# Computational notebook: a minibinder against a DUF6916 domain-containing protein

The target is a DUF6916 domain-containing protein from Alphaproteobacteria.

Target sequence: MTDLSTLVLDSFAPHVGTAFVLEHPEVQETFTLVDATALSSHDHPMKKRDPFSLFFHGSRTDIQFNQQILPLKHEVMGELEIFVVPIARNDDGTIRYQAVFN

Starting binder sequence: NLGINNLRYRELSEESMRLMSRILMGIEDDEQYRLLMKMARATNRAMRGEISEEEMRRELERIGERFRRAMGLSEEDYRIFLDFMMPQ

Structure prediction before any mutation:
């Protein structure tokens, strides 16, 4: 499992548009990374990592995950445990999730 | 096993999702983020059976009040946020 504290925005930016697959024996879901954006860090000048946000879209319209840590697998980045929060329902019925890294 | 019992599914209203987005976008410093992640890890450990539900709730009560104050959240908004982090 990759140590998330070492990841930065540029770790994810090349992978926008790619799939992060839920690792679960019975539930299939794929989270497409649709955006990776910087967040403001001016509030605390001593931060060790510039904060950023990731946005994912689920593929299903019948499942909405509550905010929780999800075990995801990416073909290049490997296995990641990412805390995601549902923030909107897309026009096609899929859910938009946000993960903040601070 | 991360079966259906270990994953949480709940229909959130659009108003609740906007609240979640606002809370996340309000994270400004390491302490706020650290408290959030402690809460998330406590619920995850309970879902895995590593701590009891009672232990999880006790930890969330202790950590969550600090998080609520650090974020400037009303008790009502915080309770909504916490409810959607908890196992059903």
């Amino acid at each position: 499992m990759t140590d998330l504290s070492t990841l930065v925005l540029d770790s994810f930016a090349p992978h926008v548009g790619t799939a992060f697959v839920l690792e679960h024996p019975e539930v299939q879901e794929t989270f497409t990374l649709v955006d990776a954006t910087a967040l403001s860090s001016h509030d605390h000048p001593m931060k060790k990592r510039d904060p950023f946000s990731l946005f994912f879209h689920g593929s299903r319209t019948d499942i909405q995950f509550n905010q929780q840590i999800l075990p995801l697998k990416h073909e290049v980045m490997g296995e990641l445990e990412i805390f995601v929060v549902p923030i909107a329902r897309n026009d096609d019925g899929t859910i938009r999730y946000q993960a903040v890294f601070n | 096993n991360l079966g259906i019992n270990n994953l949480r599914y709940r229909e959130l209203s659009e108003e609740s999702m906007r609240l979640m987005s606002r809370i996340l976008m309000g994270i400004e410093d390491d302490e706020q983020y650290r408290l959030l992640m402690k809460m998330a890890r406590a619920t995850n450990r309970a879902m895995r059976g590593e701590i009891s539900e009672e232990e999880m709730r006790r930890e969330l009560e202790r950590i969550g009040e600090r998080f609520r104050r650090a974020m400037g959240l009303s008790e009502e908004d915080y309770r909504i946020f916490l409810d959607f982090m908890m196992p059903q």

Every structure and every binding outcome below was computed by a model; none was measured in a laboratory.

## The N-terminal loop beside target Asn66 to Gln68

Trial 1 tested a single mutation, Arg8 to Gln. Arg8 sat in the binder's N-terminal loop, where its backbone paired with the backbone of target Asn66 and also bonded to Gln68. Its side chain packed against Asn66 and hydrogen-bonded to the backbone of Gln67. The mutant ranked higher than the starting design, so Gln8 entered the baseline. In the new model the backbone bonds and the packing on Asn66 survived, while the side-chain bond to Gln67 was gone. Nearby, binder Glu11 gained a hydrogen bond to target Gln64. A plausible reason is that a neutral, polar side chain suits this run of target amides better than a positive charge with no acid to pair with.

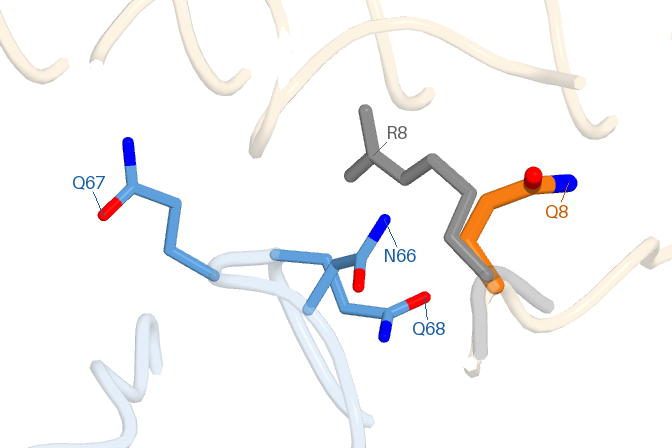
Close-up of Arg8 to Gln with target residues Asn66, Gln67 and Gln68; the old side chain is gray, the new one orange and the target blue. Throughout, dashed lines are the polar contacts of just the one model drawn; the discussion ignores those that don't recur across predictions.

## Helix 2 over target Phe83, Ile69 and the lysines

Trial 2 changed Asp30 to Glu, at the start of helix 2. Asp30 had formed a salt bridge with target Lys47. Computed binding stayed level, and the baseline kept Asp30. Glu30 hovered near Lys47, Lys48 and Asn102 without settling firmly on any of them. Both residues are acids, so the negative charge beside the lysines was preserved, which probably explains the small effect.

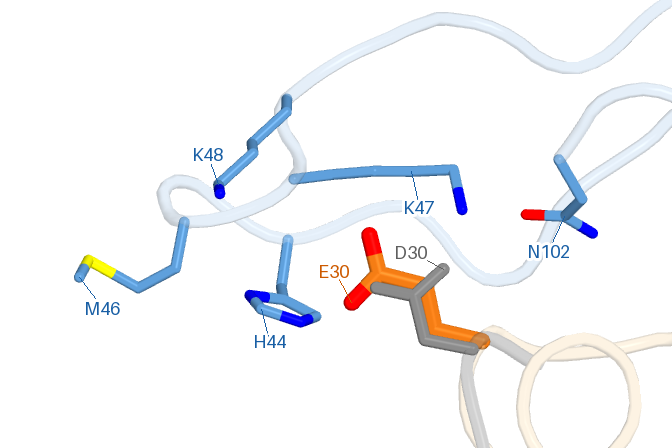
Close-up of Asp30 to Glu with target residues His44, Met46, Lys47, Lys48 and Asn102.

Trial 3 combined three mutations: Asp29 to Glu, Met37 to Arg and Arg41 to Tyr. Asp29, in the loop before helix 2, had only brushed target Asn102. Met37 packed against Phe83 from helix 2, and Arg41, further along that helix, lay loosely near Ile69. The modelled interface deteriorated sharply, and none of the three was kept. Glu29 now packed on His42, but Arg37 had only slight contact with Phe83 and Tyr41 had no lasting contact. Binder Arg10 gained a hydrogen bond to Asn66, and the backbone of Met85 gained one to Gln67. Against that, Leu12 came away from Gln64, Tyr33 from Phe101 and Ala40 from Ile69. Putting a charged side chain where a greasy one had met Phe83 is a likely contributor, though the trial cannot separate the three mutations.

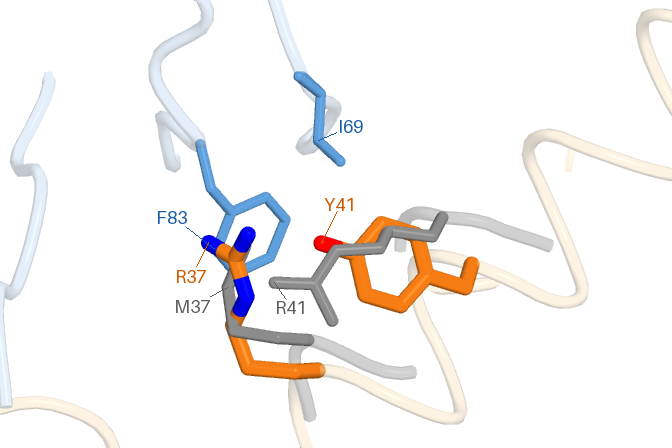
Close-up of Met37 to Arg and Arg41 to Tyr with target residues Ile69 and Phe83.

Trial 4 shortened one side chain, Leu36 to Ala. Leu36 sits on helix 2 and packed on target Phe83. Predicted affinity decreased by a large margin, so Leu36 stayed. Ala36 no longer reached the target in any steady way. Ser21 gained a hydrogen bond to Gln98 and Glu28 one to His42, while Phe81 lost its packing on Gln67. Because this was a single mutation, the drop can be assigned to it: alanine is probably too small to replace leucine's hydrophobic contact with Phe83.

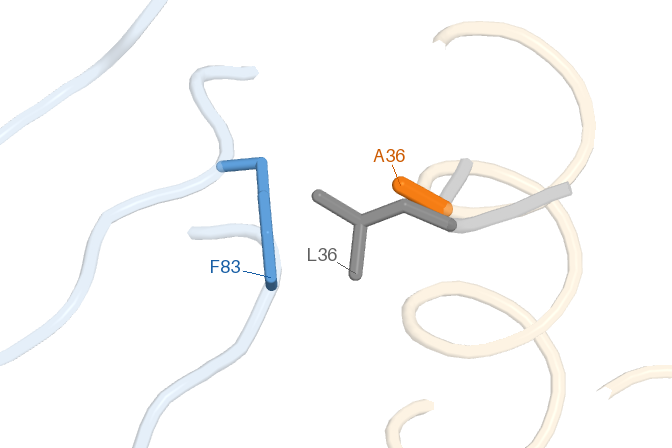
Close-up of Leu36 to Ala with target residue Phe83.

Trial 5 returned to position 41 with Arg41 to Trp. The arginine had made only light contact with target Ile69. The mutant finished level with the baseline in the prediction and was not carried forward. Trp41 packed on both Ile69 and Glu81, so it touched more of the target than arginine had. The contacts do not explain why this brought no predicted gain.

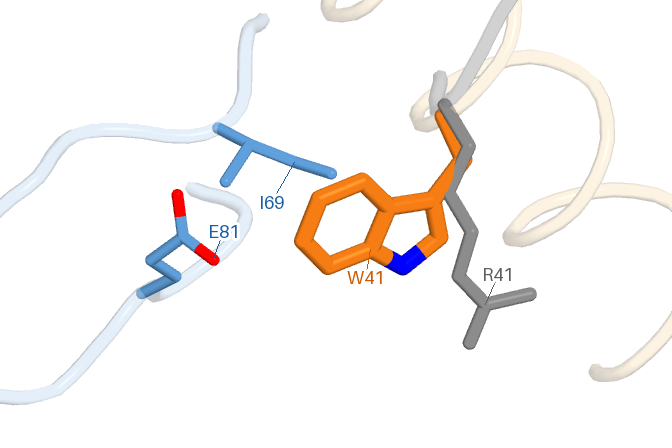
Close-up of Arg41 to Trp with target residues Ile69 and Glu81.

## The loop at position 12, facing target Gln64 and Asn66

Trial 6 replaced Leu12 with Arg. Leu12, in the loop leading to helix 1, made a backbone hydrogen bond to target Gln64 and packed on Gln64 and Pro86. The arginine variant came out ahead in the prediction, and Arg12 joined Gln8 in the baseline. The backbone bond to Gln64 remained. The packing on Gln64 and Pro86 was replaced by a hydrogen bond to Asn66. Arg10 now packed on Asn66, and Glu11 exchanged its hydrogen bond with Gln64 for a salt bridge with Arg89. Gln8 lost its packing on Asn66, and Phe81 its backbone bond to Gln67. The likely reason is polarity: arginine can hydrogen-bond with the amide side chains here, and leucine cannot.

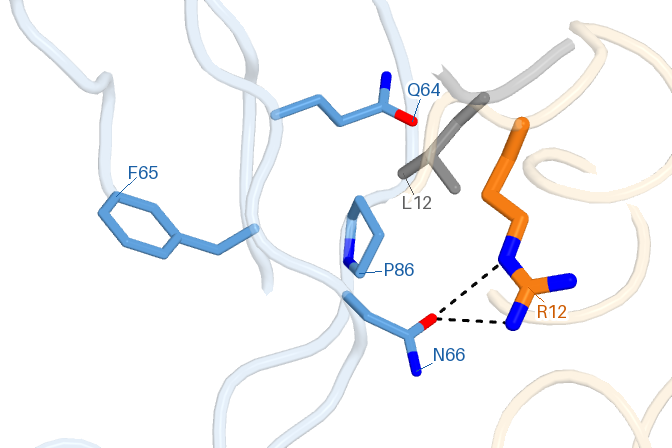
Close-up of Leu12 to Arg with target residues Gln64, Phe65, Asn66 and Pro86.

## Helices 1 and 2 at target Val85, Val100 and Phe101

Trial 7 changed Leu24 to Ile. Leu24 lies on helix 1 and packed on target Val85, Gln98 and Val100. Computed binding did not move appreciably, and leucine was retained. Ile24 packed on the same three residues. Met25 gained contact with Gln98, while Tyr33 lost its contact with Val100. The two side chains are equally greasy and of the same size, which fits the flat result.

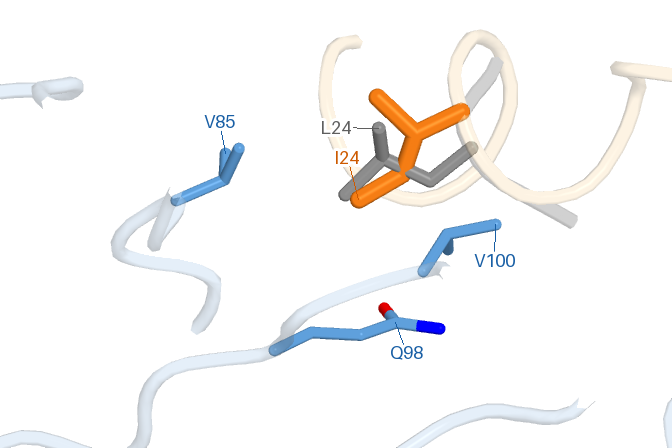
Close-up of Leu24 to Ile with target residues Val85, Gln98 and Val100.

Trial 8 changed Tyr33 to Arg. From helix 2, Tyr33 packed on target Val100, Phe101 and Asn102. The mutant ranked lower, and tyrosine stayed in the baseline. Arg33 formed a hydrogen bond to Ser41 and packed on Pro51, Val100 and Asn102, but its contact with Phe101 was lost. Elsewhere Phe84 gained packing on Pro86 and Met25 lost its packing on Leu39. Arginine's new polar contact probably did not make up for the aromatic surface that tyrosine had offered Phe101.

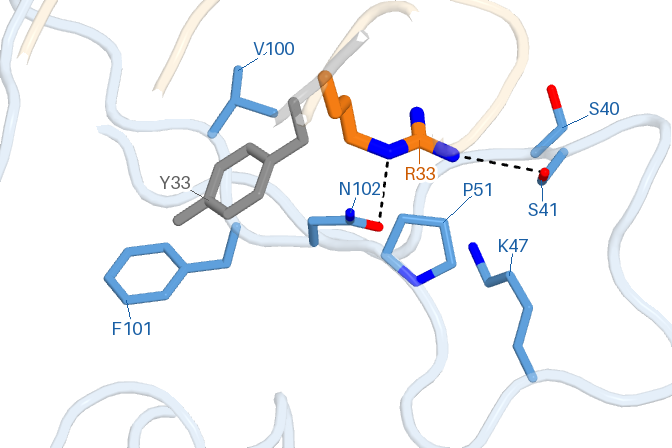
Close-up of Tyr33 to Arg with target residues Ser40, Ser41, Lys47, Pro51, Val100, Phe101 and Asn102.

## The loop before helix 2, and helix 2 again

Trial 9 changed Ile27 to Leu, in the loop between helices 1 and 2. Ile27 had only grazed target Asn102. The two designs were predicted to bind about equally well, and the baseline was unchanged. Leu27 packed on Val100, and Asp30 gained a hydrogen bond to Asn102. Since one hydrophobic side chain replaced another of the same size, a small effect is unsurprising.

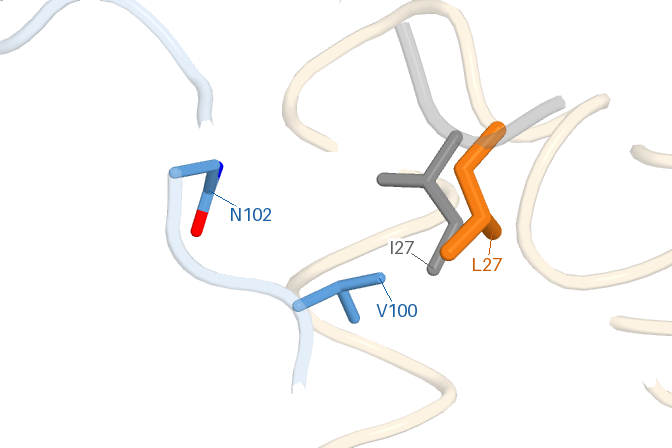
Close-up of Ile27 to Leu with target residues Val100 and Asn102.

Trial 10 joined Lys38 to Glu, Asn44 to Gln and Gly64 to Ala. Asn44, on helix 2, packed on target Ile69. Lys38, also on helix 2, and Gly64, on helix 3, had no stable target contact. Predicted affinity was essentially unchanged, and the set was not adopted. Gln44 still packed on Ile69, and positions 38 and 64 remained out of contact. Phe84 lost a backbone hydrogen bond to Asn66. With the direct contacts so little altered, a level result is reasonable.

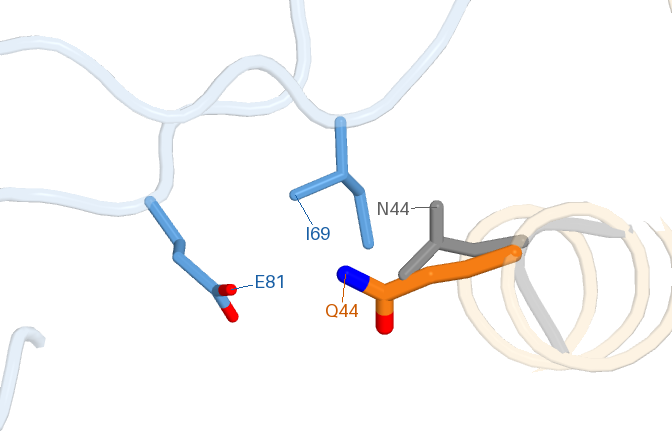
Close-up of Asn44 to Gln with target residues Ile69 and Glu81.

Trial 11 kept two of those mutations, Asn44 to Gln and Gly64 to Ala, and paired them with Asp30 to Glu. In the current baseline, Asp30 lay only loosely near target Lys47 and Asn102; Asn44 packed on Ile69 and Gly64 touched nothing. This time the modelled interface improved, and all three mutations entered the baseline. Glu30 rested lightly near Lys48 and Asn102, and Gln44 held its place on Ile69. Arg12 gained a hydrogen bond to Gln67, while Phe84 gained packing on Val85 and Pro86 and lost its backbone bond to Asn66. The gain belongs to the set: Asp30 to Glu had been neutral alone on an earlier baseline, and the other two had been neutral alongside Lys38 to Glu. The contacts at the mutated positions do not account for it.

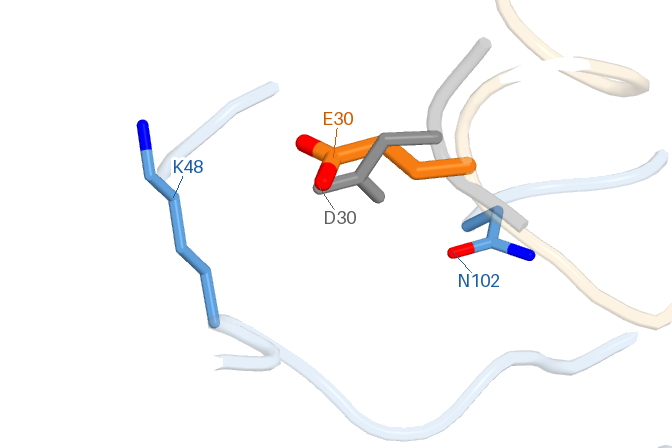
Close-up of Asp30 to Glu with target residues Lys48 and Asn102.

## Helix surfaces away from the target

Trial 12 changed Arg66 to Glu on helix 3, where the arginine made no stable contact with the target. The mutant ranked level with the baseline, which kept Arg66. Glu66 was equally remote, although Gln8 gained a hydrogen bond to target Asn66. Even a reversal of charge probably matters little at this distance.

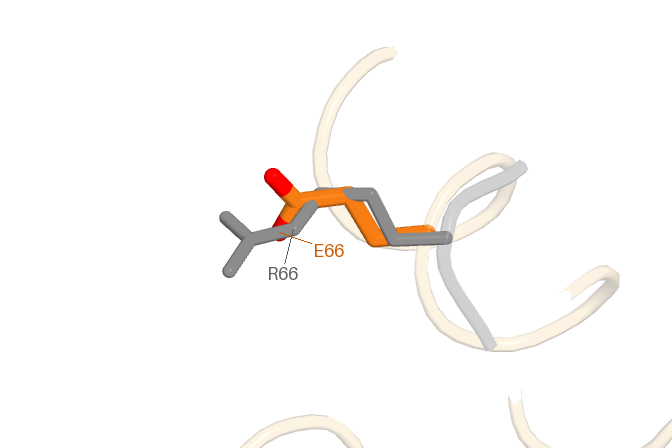
Close-up of Arg66 to Glu, with no target residue close enough to be drawn.

Trial 13 changed Arg22 to Lys on helix 1, another position without steady target contact. Computed binding held steady, and arginine remained. Lys22 also stayed clear of the target, while neighboring Ser21 gained a hydrogen bond to Gln98. The positive charge was conserved, in keeping with the result.

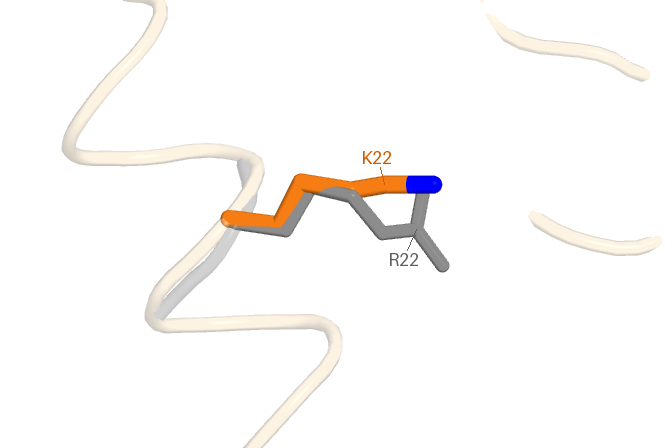
Close-up of Arg22 to Lys, with no target residue close enough to be drawn.

Trial 14 combined Arg22 to Lys, Lys38 to Glu and Arg66 to Glu, all at positions lacking stable target contact. The prediction again showed no clear difference, and the baseline stood. None of the new side chains settled on the target, which probably explains why even the combination had little effect.

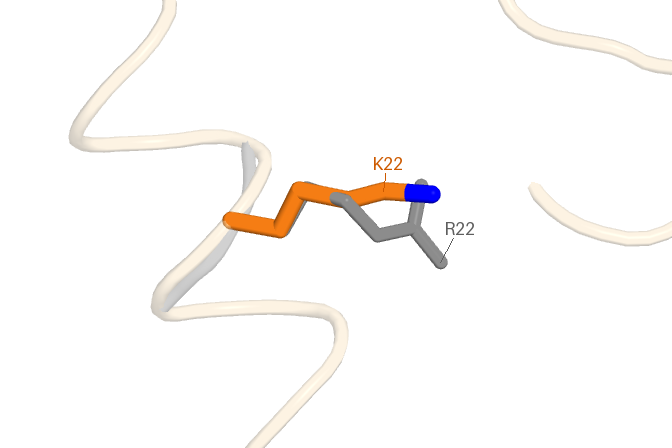
Close-up of Arg22 to Lys, with no target residue close enough to be drawn.

## The N-terminal loop and helix 1 at target Phe65 and Pro86 to Ala88

Trial 15 brought together Leu7 to Arg, Gln8 to Arg and Met17 to Ala. Leu7 packed on target His24, Val27 and Phe65. Gln8 held its backbone bonds to Asn66 and Gln68, and Met17, on helix 1, packed on Pro86, Ile87 and Ala88. The mutant fell far behind in the prediction, and all three changes were dropped. The binder shifted on the target. Arg7 and Arg8 lost stable contact, and Ala17 kept only Ile87. Leu2 moved onto His24, Val27 and Phe65, but Tyr9 left Ile63 and Phe65, and Arg10 lost its backbone pairing with Gln64. Replacing greasy Leu7 with a charge and trimming Met17 both plausibly hurt, but their shares cannot be separated.

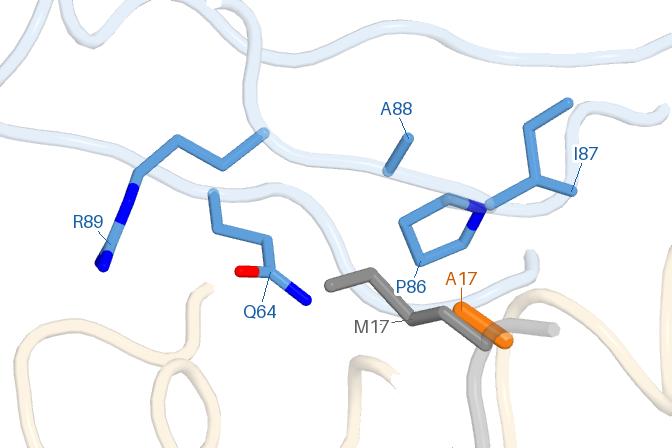
Close-up of Met17 to Ala with target residues Gln64, Pro86, Ile87, Ala88 and Arg89.

Trial 16 tested Lys38 to Glu by itself, on the part of helix 2 without steady target contact. Predicted affinity barely differed, and Lys38 stayed. Glu38 made no stable contact either. Asn5 gained packing on His24, and Leu7 lost its packing on Phe65. Distance from the target again seems the likeliest reason for the small effect.

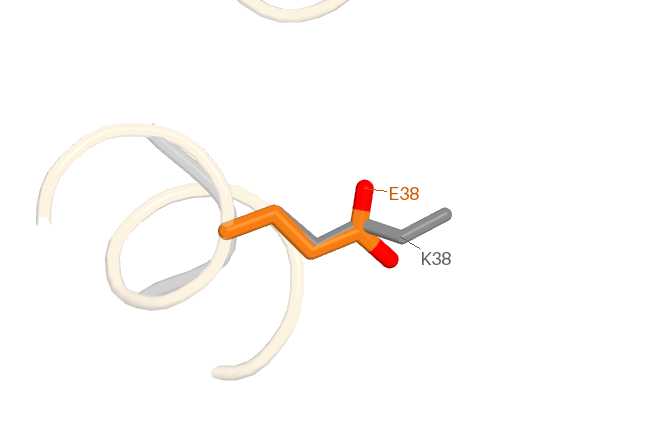
Close-up of Lys38 to Glu, with no target residue close enough to be drawn.

Trial 17 combined Glu11 to Gln, Arg18 to His and Met20 to Glu. Glu11 formed a salt bridge with target Arg89, Arg18 lightly touched Ile87, and Met20 packed on Val85. Computed binding went down steeply, and the baseline was left alone. The model could not place this variant reliably, so its new contacts cannot be read. Losing the charge opposite Arg89 and setting an acid against Val85 are both plausible causes, but neither was isolated.

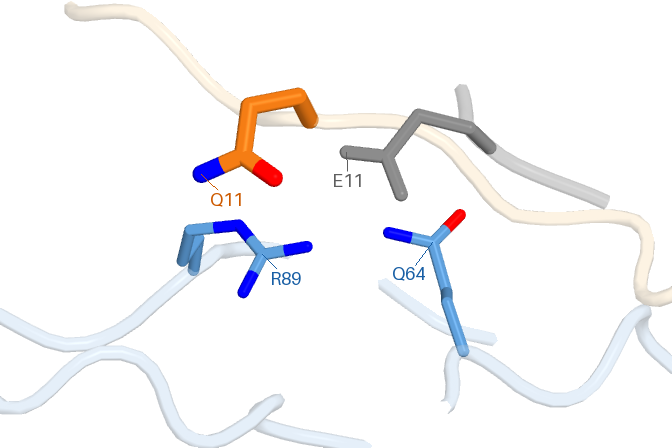
Close-up of Glu11 to Gln, laid onto the earlier design's pose, with target residues Gln64 and Arg89.

Trial 18 combined Ile4 to Phe, Met17 to Arg and Met25 to Glu. Ile4 had slight contact with target His24, Met17 packed on Pro86, Ile87 and Ala88, and Met25 packed on Leu39. The variant ranked much lower and was rejected. Phe4 found no stable partner. Arg17 still packed on the same three residues, and Glu25 kept Leu39 while adding a hydrogen bond to Gln98. Glu11 and Ser21 gained hydrogen bonds to Gln64 and Gln98, and Ile27 gained packing on Asn102. Arg12 lost its bond to Gln67, Tyr33 its packing on Val100, and Met85 its backbone bond to Gln67. Placing charges in two hydrophobic contacts probably carried a cost, even with most of the direct contacts in place.

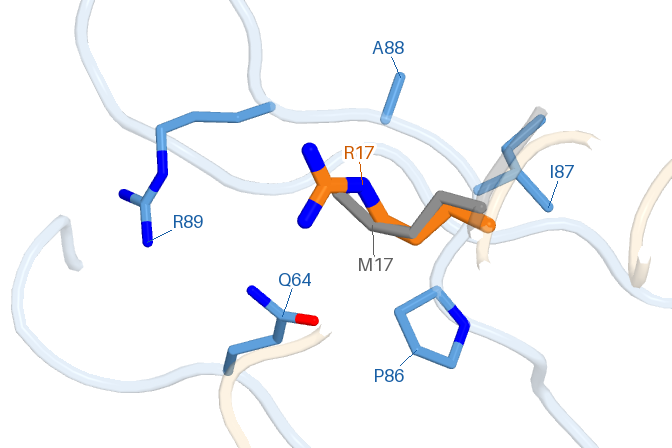
Close-up of Met17 to Arg with target residues Gln64, Pro86, Ile87, Ala88 and Arg89.

## The loop at target His42

Trial 19 changed Glu28 to His, in the loop before helix 2. Glu28 hydrogen-bonded to target His42 and packed on it. The outcome was a near tie, and Glu28 was retained. His28 preserved both contacts and added backbone pairing with His42. Either polar side chain can apparently serve here, so the acid's charge does not seem essential.

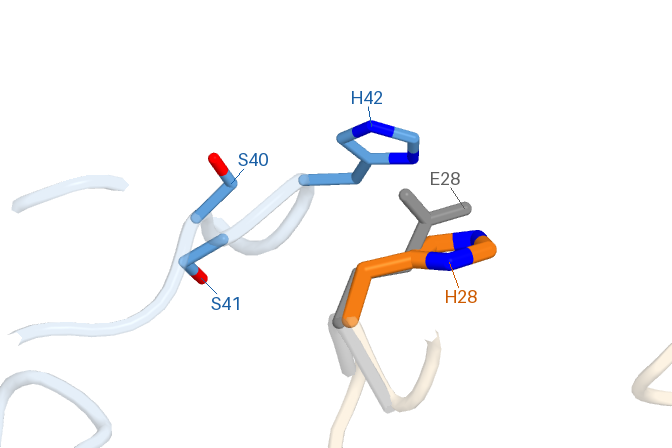
Close-up of Glu28 to His with target residues Ser40, Ser41 and His42.

## The best design and what this target wants

The best design overall was the baseline set in trial 11, carrying Arg8 to Gln, Leu12 to Arg, Asp30 to Glu, Asn44 to Gln and Gly64 to Ala. It ranked far above the starting design, with a confidently predicted interface.

Final binder sequence: NLGINNLQYRERSEESMRLMSRILMGIEDEEQYRLLMKMARATQRAMRGEISEEEMRRELERIAERFRRAMGLSEEDYRIFLDFMMPQ

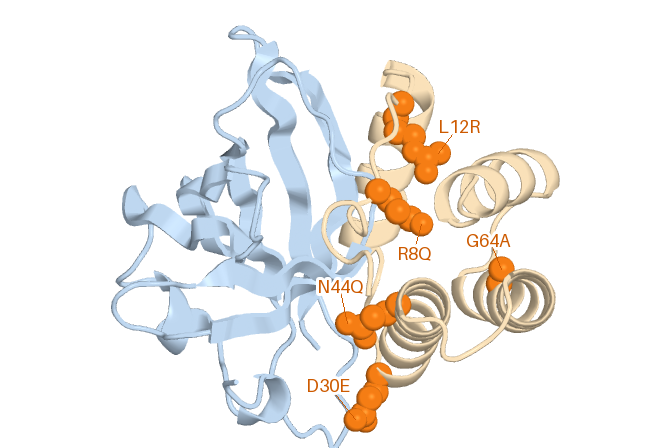
The whole final complex, with the target in pale blue, the binder in pale orange and the side chains that differ from the start as orange spheres.

The predictions favor a greasy core on this target. Leu36 is the clearest case: it needs a side chain large enough to fill the contact with target Phe83, and alanine was not. Tyr33 is better kept aromatic against Phe101 than changed to arginine. Position 24 accepts leucine or isoleucine against Val85 and Val100. Leu7, Met17, Met20, Met25 and Met37 also appear to belong to this hydrophobic surface. Charged replacements there, or alanine at Met17, appeared only in combinations that lost heavily, so the case for each residue is suggestive.

Along the edge formed by target Gln64 to Gln68, the predictions favor polar side chains: glutamine at position 8 and arginine at 12, with the loop's backbone bonds kept intact. Glu11 is worth keeping opposite Arg89, although its loss was tested only alongside other changes. An acid at position 30 suits the nearby lysines, and aspartate and glutamate were interchangeable when tested alone. Position 28 tolerates glutamate or histidine beside His42.

Positions 22, 38 and 66 lie away from the target, and changes there made little predicted difference. They are better used for other needs of the protein than for seeking affinity. Above all, the predictions advise against placing charges in the hydrophobic core or shortening the side chains that fill it.